A tryptophan on a strand, with acidic residues close by, is the landmark of this site on an SMI1/KNR4 family protein from Eubacteriales. The site also takes in a polar loop and a tyrosine on a helix, and the design facing it is a 69-residue minibinder with three helices.

Target sequence: MNSDLRNLINQYENEHSFTHVTVSDKSINEFEKKLGVKLPEQYITFLKEYGHGGIAGVEVMGVGLTGRAIFVDETLDARKYGLPQNFVIIENVDEWQNCIDCNTGKIVSWDQSGYIKEENDCFDDYLKEQFEEALENLD

Starting binder: SGLSKKQKFEEREEAVAGLPPKLQELVMRIRELQYMLKHAGGETREAVDAELIATIAEHAKTRAEDAAQ

Computed backbone of the complex, before any changes:
Amino acid sequence: MNSDLRNLINQYENEHSFTHVTVSDKSINEFEKKLGVKLPEQYITFLKEYGHGGIAGVEVMGVGLTGRAIFVDETLDARKYGLPQNFVIIENVDEWQNCIDCNTGKIVSWDQSGYIKEENDCFDDYLKEQFEEALENLD
Amino acid sequence: SGLSKKQKFEEREEAVAGLPPKLQELVMRIRELQYMLKHAGGETREAVDAELIATIAEHAKTRAEDAAQ
């Protein structure tokens, strides 16, 4: 994880921010097999270190307190509504979903009408942007 | 990044407004069905879900037909 991003999380997280559930390499392999993708290393690092959640009201999907792979379930459910097979959903934003394009490692937005826009070059850039924007709205 | 959540929402609304009328109608119906699905249960939920899938397919077909023009 990018050191500036880690410092930002450390400054603002509390005991309710993230699940911090244990996510093994075996679990990562199972997620990848279910989804038919290779997850970017930055997202794998997030899953292992934080599990699921965020700061300042941002909720990034991952692995819940019970060990349920929330992001896997959301992604598989969305495929019947036309989600591309290489996309993995990581955040619901009311009107659209933010996704990882697993073929490029980029972050994209998608909605069920098929509107797609590239948002960020990698997961760490996306996460920092989401947290910084949310923190600005609190001030 | 350069865009707030509000600005990203406005950009998406402008993109929808630029679509041909039939595609605009289908986007609005998709959104309506998504809202209904959040509040539906039982047999109603199944009916809404089936219509949502069909409407998404109709949107994709219409978009492909327009692109072929």

Every structure and outcome here comes from a computer prediction, and nothing has been measured in a lab.

At the start, the binder's helix 1 lies across that tryptophan, W96. Helix 2 meets the target's loop at Q112 and S113, and helix 3 covers the target's Y81. Each step mutates the running best, which begins as the starting design.

Step 1 combines K8I, R12M and R63L, and is predicted to bind far worse. On helix 1, K8 and R12 normally rest against the target's W96, with K8 forming salt bridges to its E119 and E129, and R12 to its D111. On helix 3, R63 hydrogen bonds to the backbone of target S113. Nonpolar replacements cannot make these polar links, which may be why no reliable pose emerges.

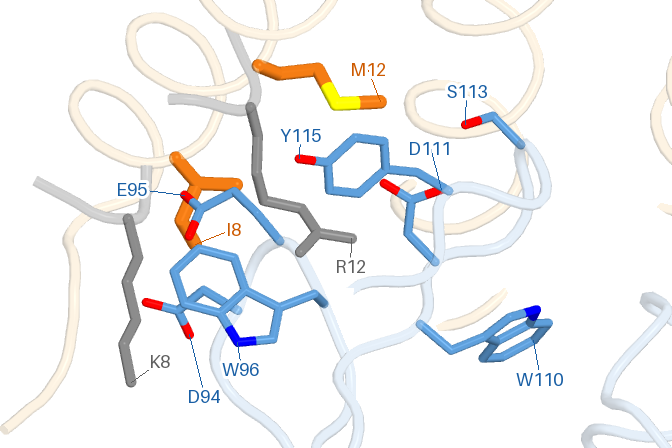
K8I and R12M overlaid on the earlier pose near target W96, D111 and Y115, with old side chains gray, new ones orange and target residues blue. Only one of the repeated predictions is pictured each time, with dashes for its possible hydrogen bonds; the discussion ignores those that don't recur across predictions.

Step 2, V27I on helix 2, comes out behind in the prediction. Isoleucine touches the target's S113 just as valine does, but the binder's I30 loses its own contact with that serine. The extra bulk may crowd the loop.

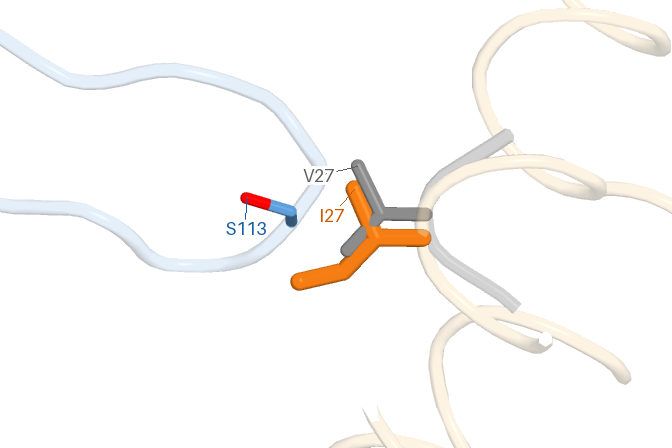
V27I beside the target's S113.

With E11D, R12Y and D49H in step 3, predicted affinity decreases sharply. E11 on helix 1 and D49 on helix 3 ordinarily pair with the target's K117 and K80, respectively. Shortening one acid, replacing the other and removing R12's charge plausibly disrupts pairing across the site, and the binder's placement becomes uncertain.

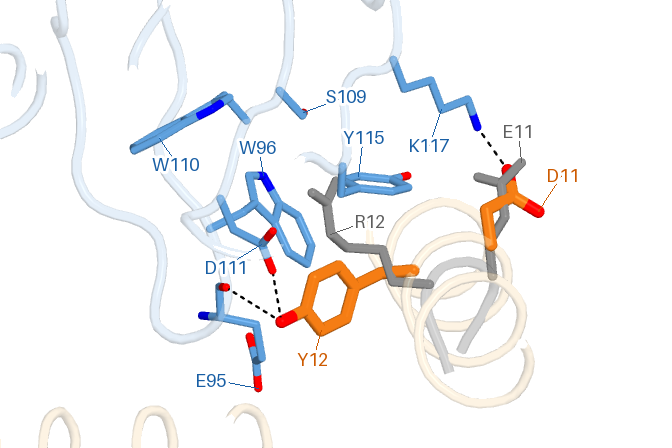
R12Y and E11D near target W96, D111, Y115 and K117.

Step 4 tries E11I, K38D and L52F, and scores far below the running best, without a dependable pose. Isoleucine cannot keep the salt bridge to target K117. K38 on helix 2 only grazes the target's D94, though an aspartate could repel it, and L52 on helix 3 lies against target Y81, where a ring may not fit. Any of these could be responsible.

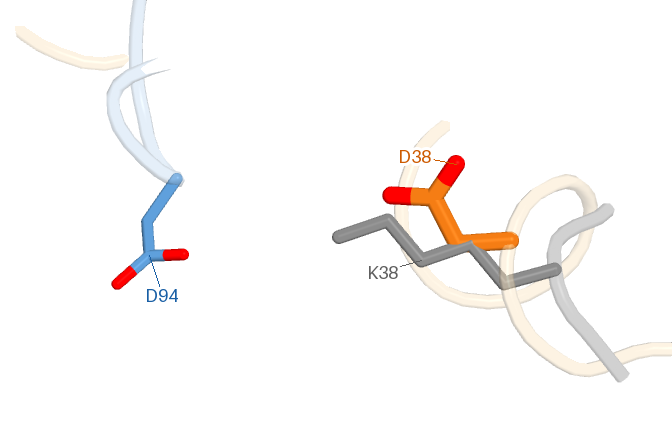
K38D overlaid on the earlier pose, next to target D94.

F9A, R12E, I53T and R63M, in step 5, are expected to reduce affinity greatly. F9 on helix 1 covers the target's E95 and W96, and I53 on helix 3 covers its K80 and Y81, so smaller residues give up nonpolar surface. R12E also puts an acid where target D111 had a positive partner. The variant has no trustworthy pose to help separate these effects.

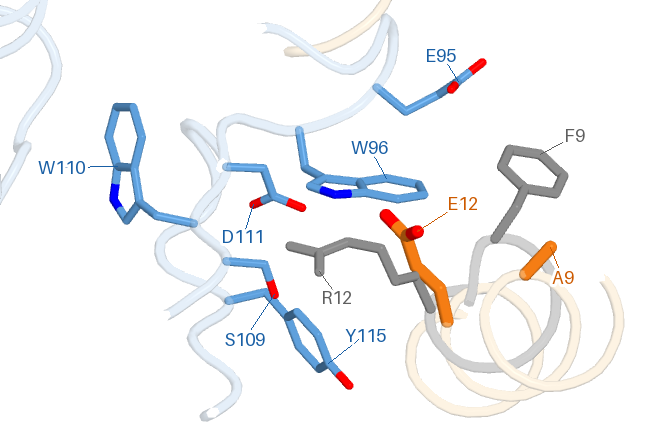
R12E and F9A overlaid on the earlier pose, with target E95, W96 and D111.

Step 6 makes a single mutation, L52Q, and falls far behind in the prediction. The binder no longer settles convincingly on the site. Since glutamine is polar and similar in size to leucine, the ring of target Y81 probably needs a hydrophobic neighbor here.

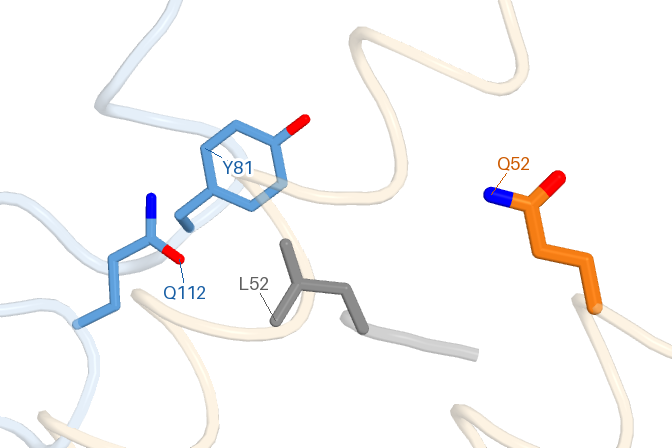
L52Q overlaid on the earlier pose, beside target Y81 and Q112.

Step 7 brings K8E, A15M, I30V and L37E, and predicted binding is much worse, with the pose left in doubt. Reversing K8's charge opposite the target's E119 and E129 is a likely cause. However, A15 on helix 1 sits against target Y115, while on helix 2, I30 meets the target's loop and L37 brushes its Y81, so the other mutations could matter too.

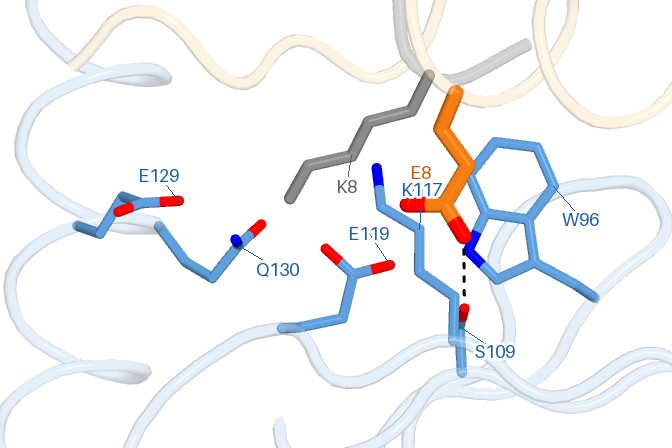
K8E among target W96, E119 and E129.

In step 8, K8F, Q34E and L52E together score far below the running best. Position 8 loses its charge, Q34 on helix 2 loses the amide that hydrogen bonds to target Q112, and an acid replaces the leucine against target Y81. No clear pose shows what the new side chains do.

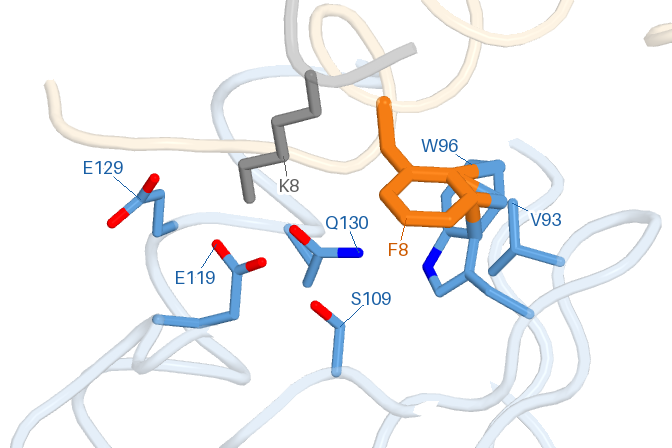
K8F near target V93, W96, E119 and E129.

Predicted affinity decreases in step 9, with K8N, F9W, Q34T and I56Q. N8 still touches target W96, but trades its salt bridges for a hydrogen bond to target E119. W9 keeps phenylalanine's partners, and T34 touches target Q112 without hydrogen bonding to it. On helix 3, I56 had nestled against the target's Y81 and Q112, whereas Q56 bonds to their backbones and packs only against the tyrosine. The new hydrogen bonds apparently do not repay what is lost.

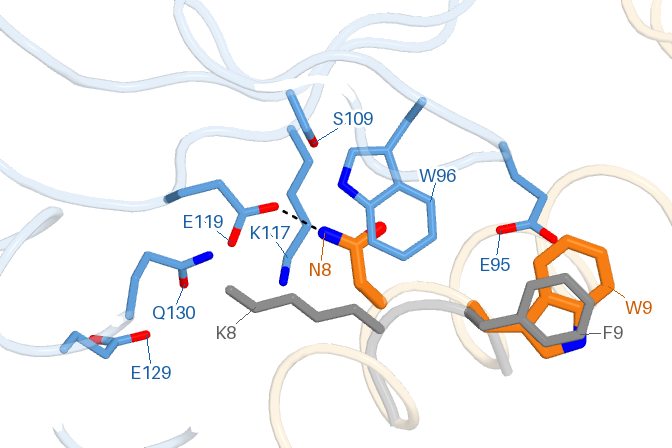
K8N and F9W with target E95, W96, E119 and E129.

Step 10, L52A, is predicted to bind far worse, and its placement is unreliable. Alanine is nonpolar but probably too short to cover the target's Y81. Taken with L52Q, this suggests that the position needs reach as well as hydrophobicity.

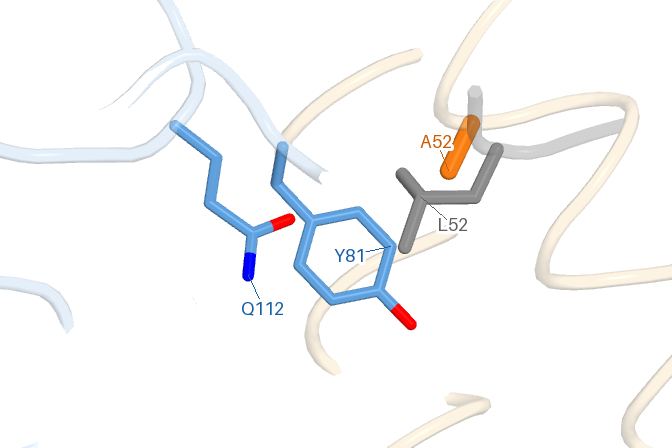
L52A beside target Y81 and Q112.

K5V, on helix 1 in step 11, leaves predicted affinity about the same and is not kept. Valine stays against the target's W96 but gives up lysine's contacts with its V93, D94 and E133. The binder's G2 gains a backbone hydrogen bond to target E129, which may compensate.

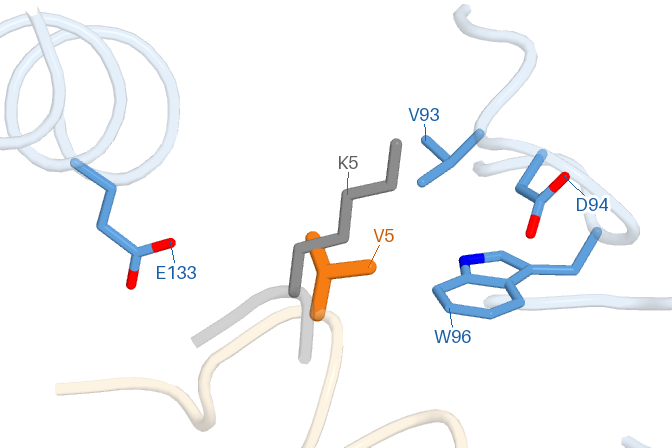
K5V with target V93, D94, W96 and E133.

Step 12 is I53E, which is expected to reduce affinity severely. Glutamate might seem a good match for the target's K80, yet no convincing pose results. Isoleucine's nonpolar contact with that lysine and with target Y81 seems to be worth more than a possible salt bridge.

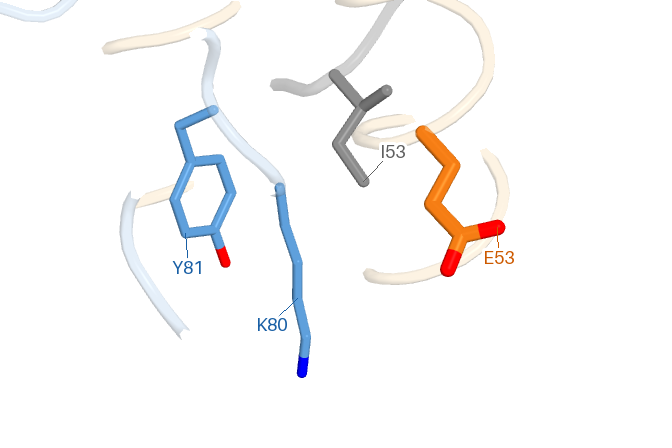
I53E next to target K80 and Y81.

Step 13 joins S1H, D49F, L52W and R63S, and comes out far behind in the prediction, with no settled pose. S1, at the binder's tip, only skims target E129, so helix 3 is the likelier source. There, D49F removes polar links to the target's K80 and Y81, L52W adds bulk by the same tyrosine, and S63 may not reach the target's loop.

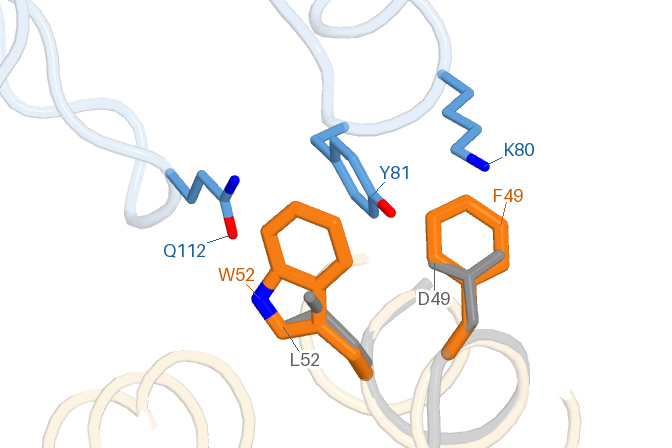
L52W and D49F overlaid on the earlier pose, near target K80, Y81 and Q112.

Step 14, F9M, is predicted to bind better and becomes the running best. Methionine lies against the target's E95 and W96, as phenylalanine did. A flexible chain may fit them more closely, but the contacts alone do not explain the gain.

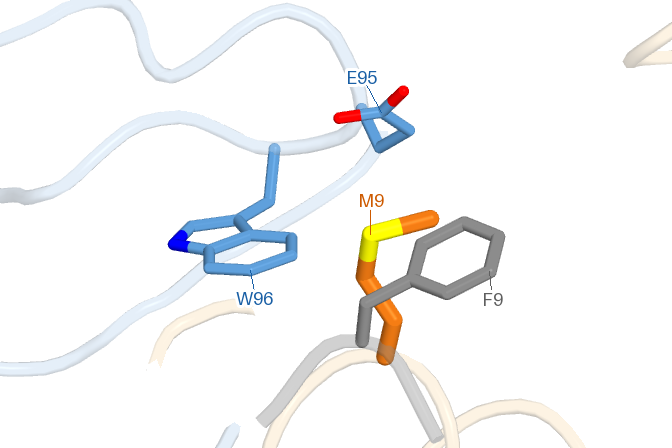
F9M against target E95 and W96.

Adding R12W in step 15 gives a design that scores far below the running best. Tryptophan still touches the target's Y115 and hydrogen bonds to its D111, but arginine's salt bridge and its contacts with target W96 and S109 are gone. The binder's R31 pairs with D111 instead, while its I56 and H59 lose contacts with the target's loop. Arginine's mix of length and charge appears hard to replace.

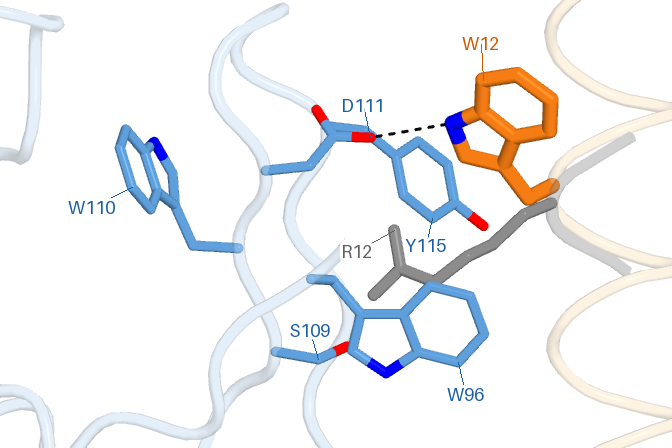
R12W among target W96, S109, D111 and Y115.

Step 16 adds I30V, E43A and H59T to the F9M design, and predicted affinity increases, so all are carried forward. V30 still meets the target's Q112 and S113. On helix 3, position 43 has no lasting target contact before or after, and T59 gives up histidine's hydrogen bond to the backbone of target S113. Elsewhere, R12 gains a hydrogen bond to the backbone of target E95, and R63 settles against target G114. The binder may sit more snugly, though no single mutation can be credited.

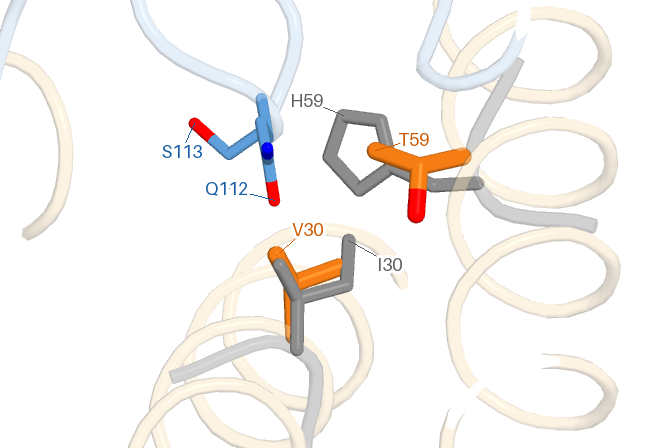
I30V and H59T beside target Q112 and S113.

Step 17 introduces L37K, H39Q, E46K and I56V, comes out ahead in the prediction and is kept. K37 hydrogen bonds to the target's Y81, where leucine had no stable contact, and V56 still lies against target Y81 and Q112. Positions 39 on helix 2 and 46 on helix 3 make no regular contact with the target. The binder's S1 and K5 gain backbone hydrogen bonds to target E129 and E133, respectively, and I53 gains contact with target K80. The gain belongs to the group as a whole.

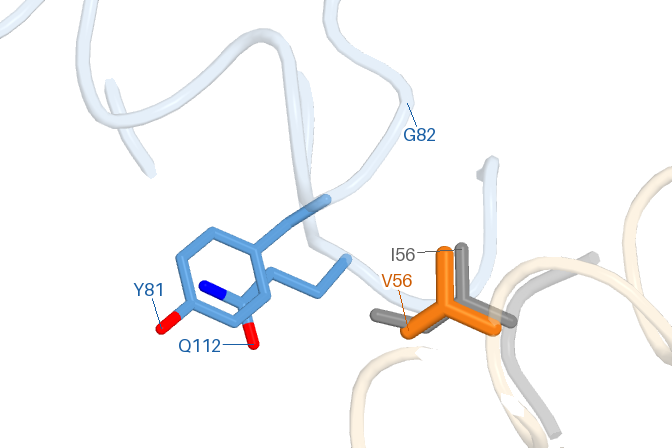
I56V with target Y81, G82 and Q112.

That design is the best overall and is predicted to bind far better than the start. It carries F9M, I30V, L37K, H39Q, E43A, E46K, I56V and H59T.

Final binder: SGLSKKQKMEEREEAVAGLPPKLQELVMRVRELQYMKKQAGGATRKAVDAELIATVAETAKTRAEDAAQ

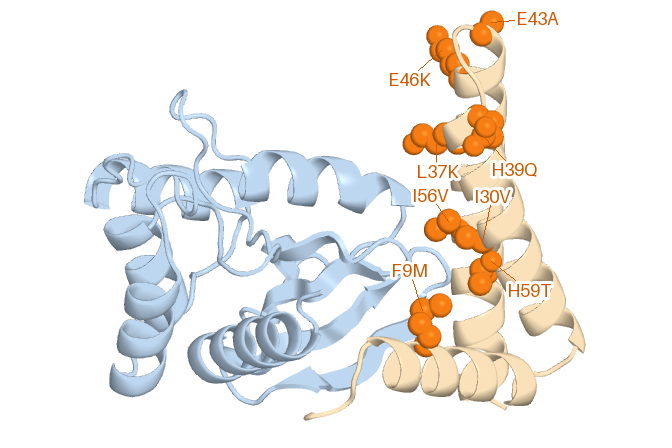
The final complex, with the target pale blue, the binder pale orange and side chains that differ from the start as orange spheres.

Around the target's W96, the predictions favor long, positive side chains at binder positions 8 and 12, which can lie on the ring while reaching nearby acids. The evidence is firmer for R12, since K8 is never mutated alone. Methionine is preferred to phenylalanine at position 9, and position 5 accepts lysine or valine.

Around the target's Y81, they favor the aliphatic L52 and I53, flanked in the best design by hydrogen bonds from the binder's D49 and K37. Against the target's Q112 and S113 loop, that design uses compact valines at 27, 30 and 56, with Q34 and R63 supplying hydrogen bonds. The predictions argue against enlarging V27 to isoleucine, shrinking L52, making L52 or I53 polar, and trading R12's charge for an aromatic ring.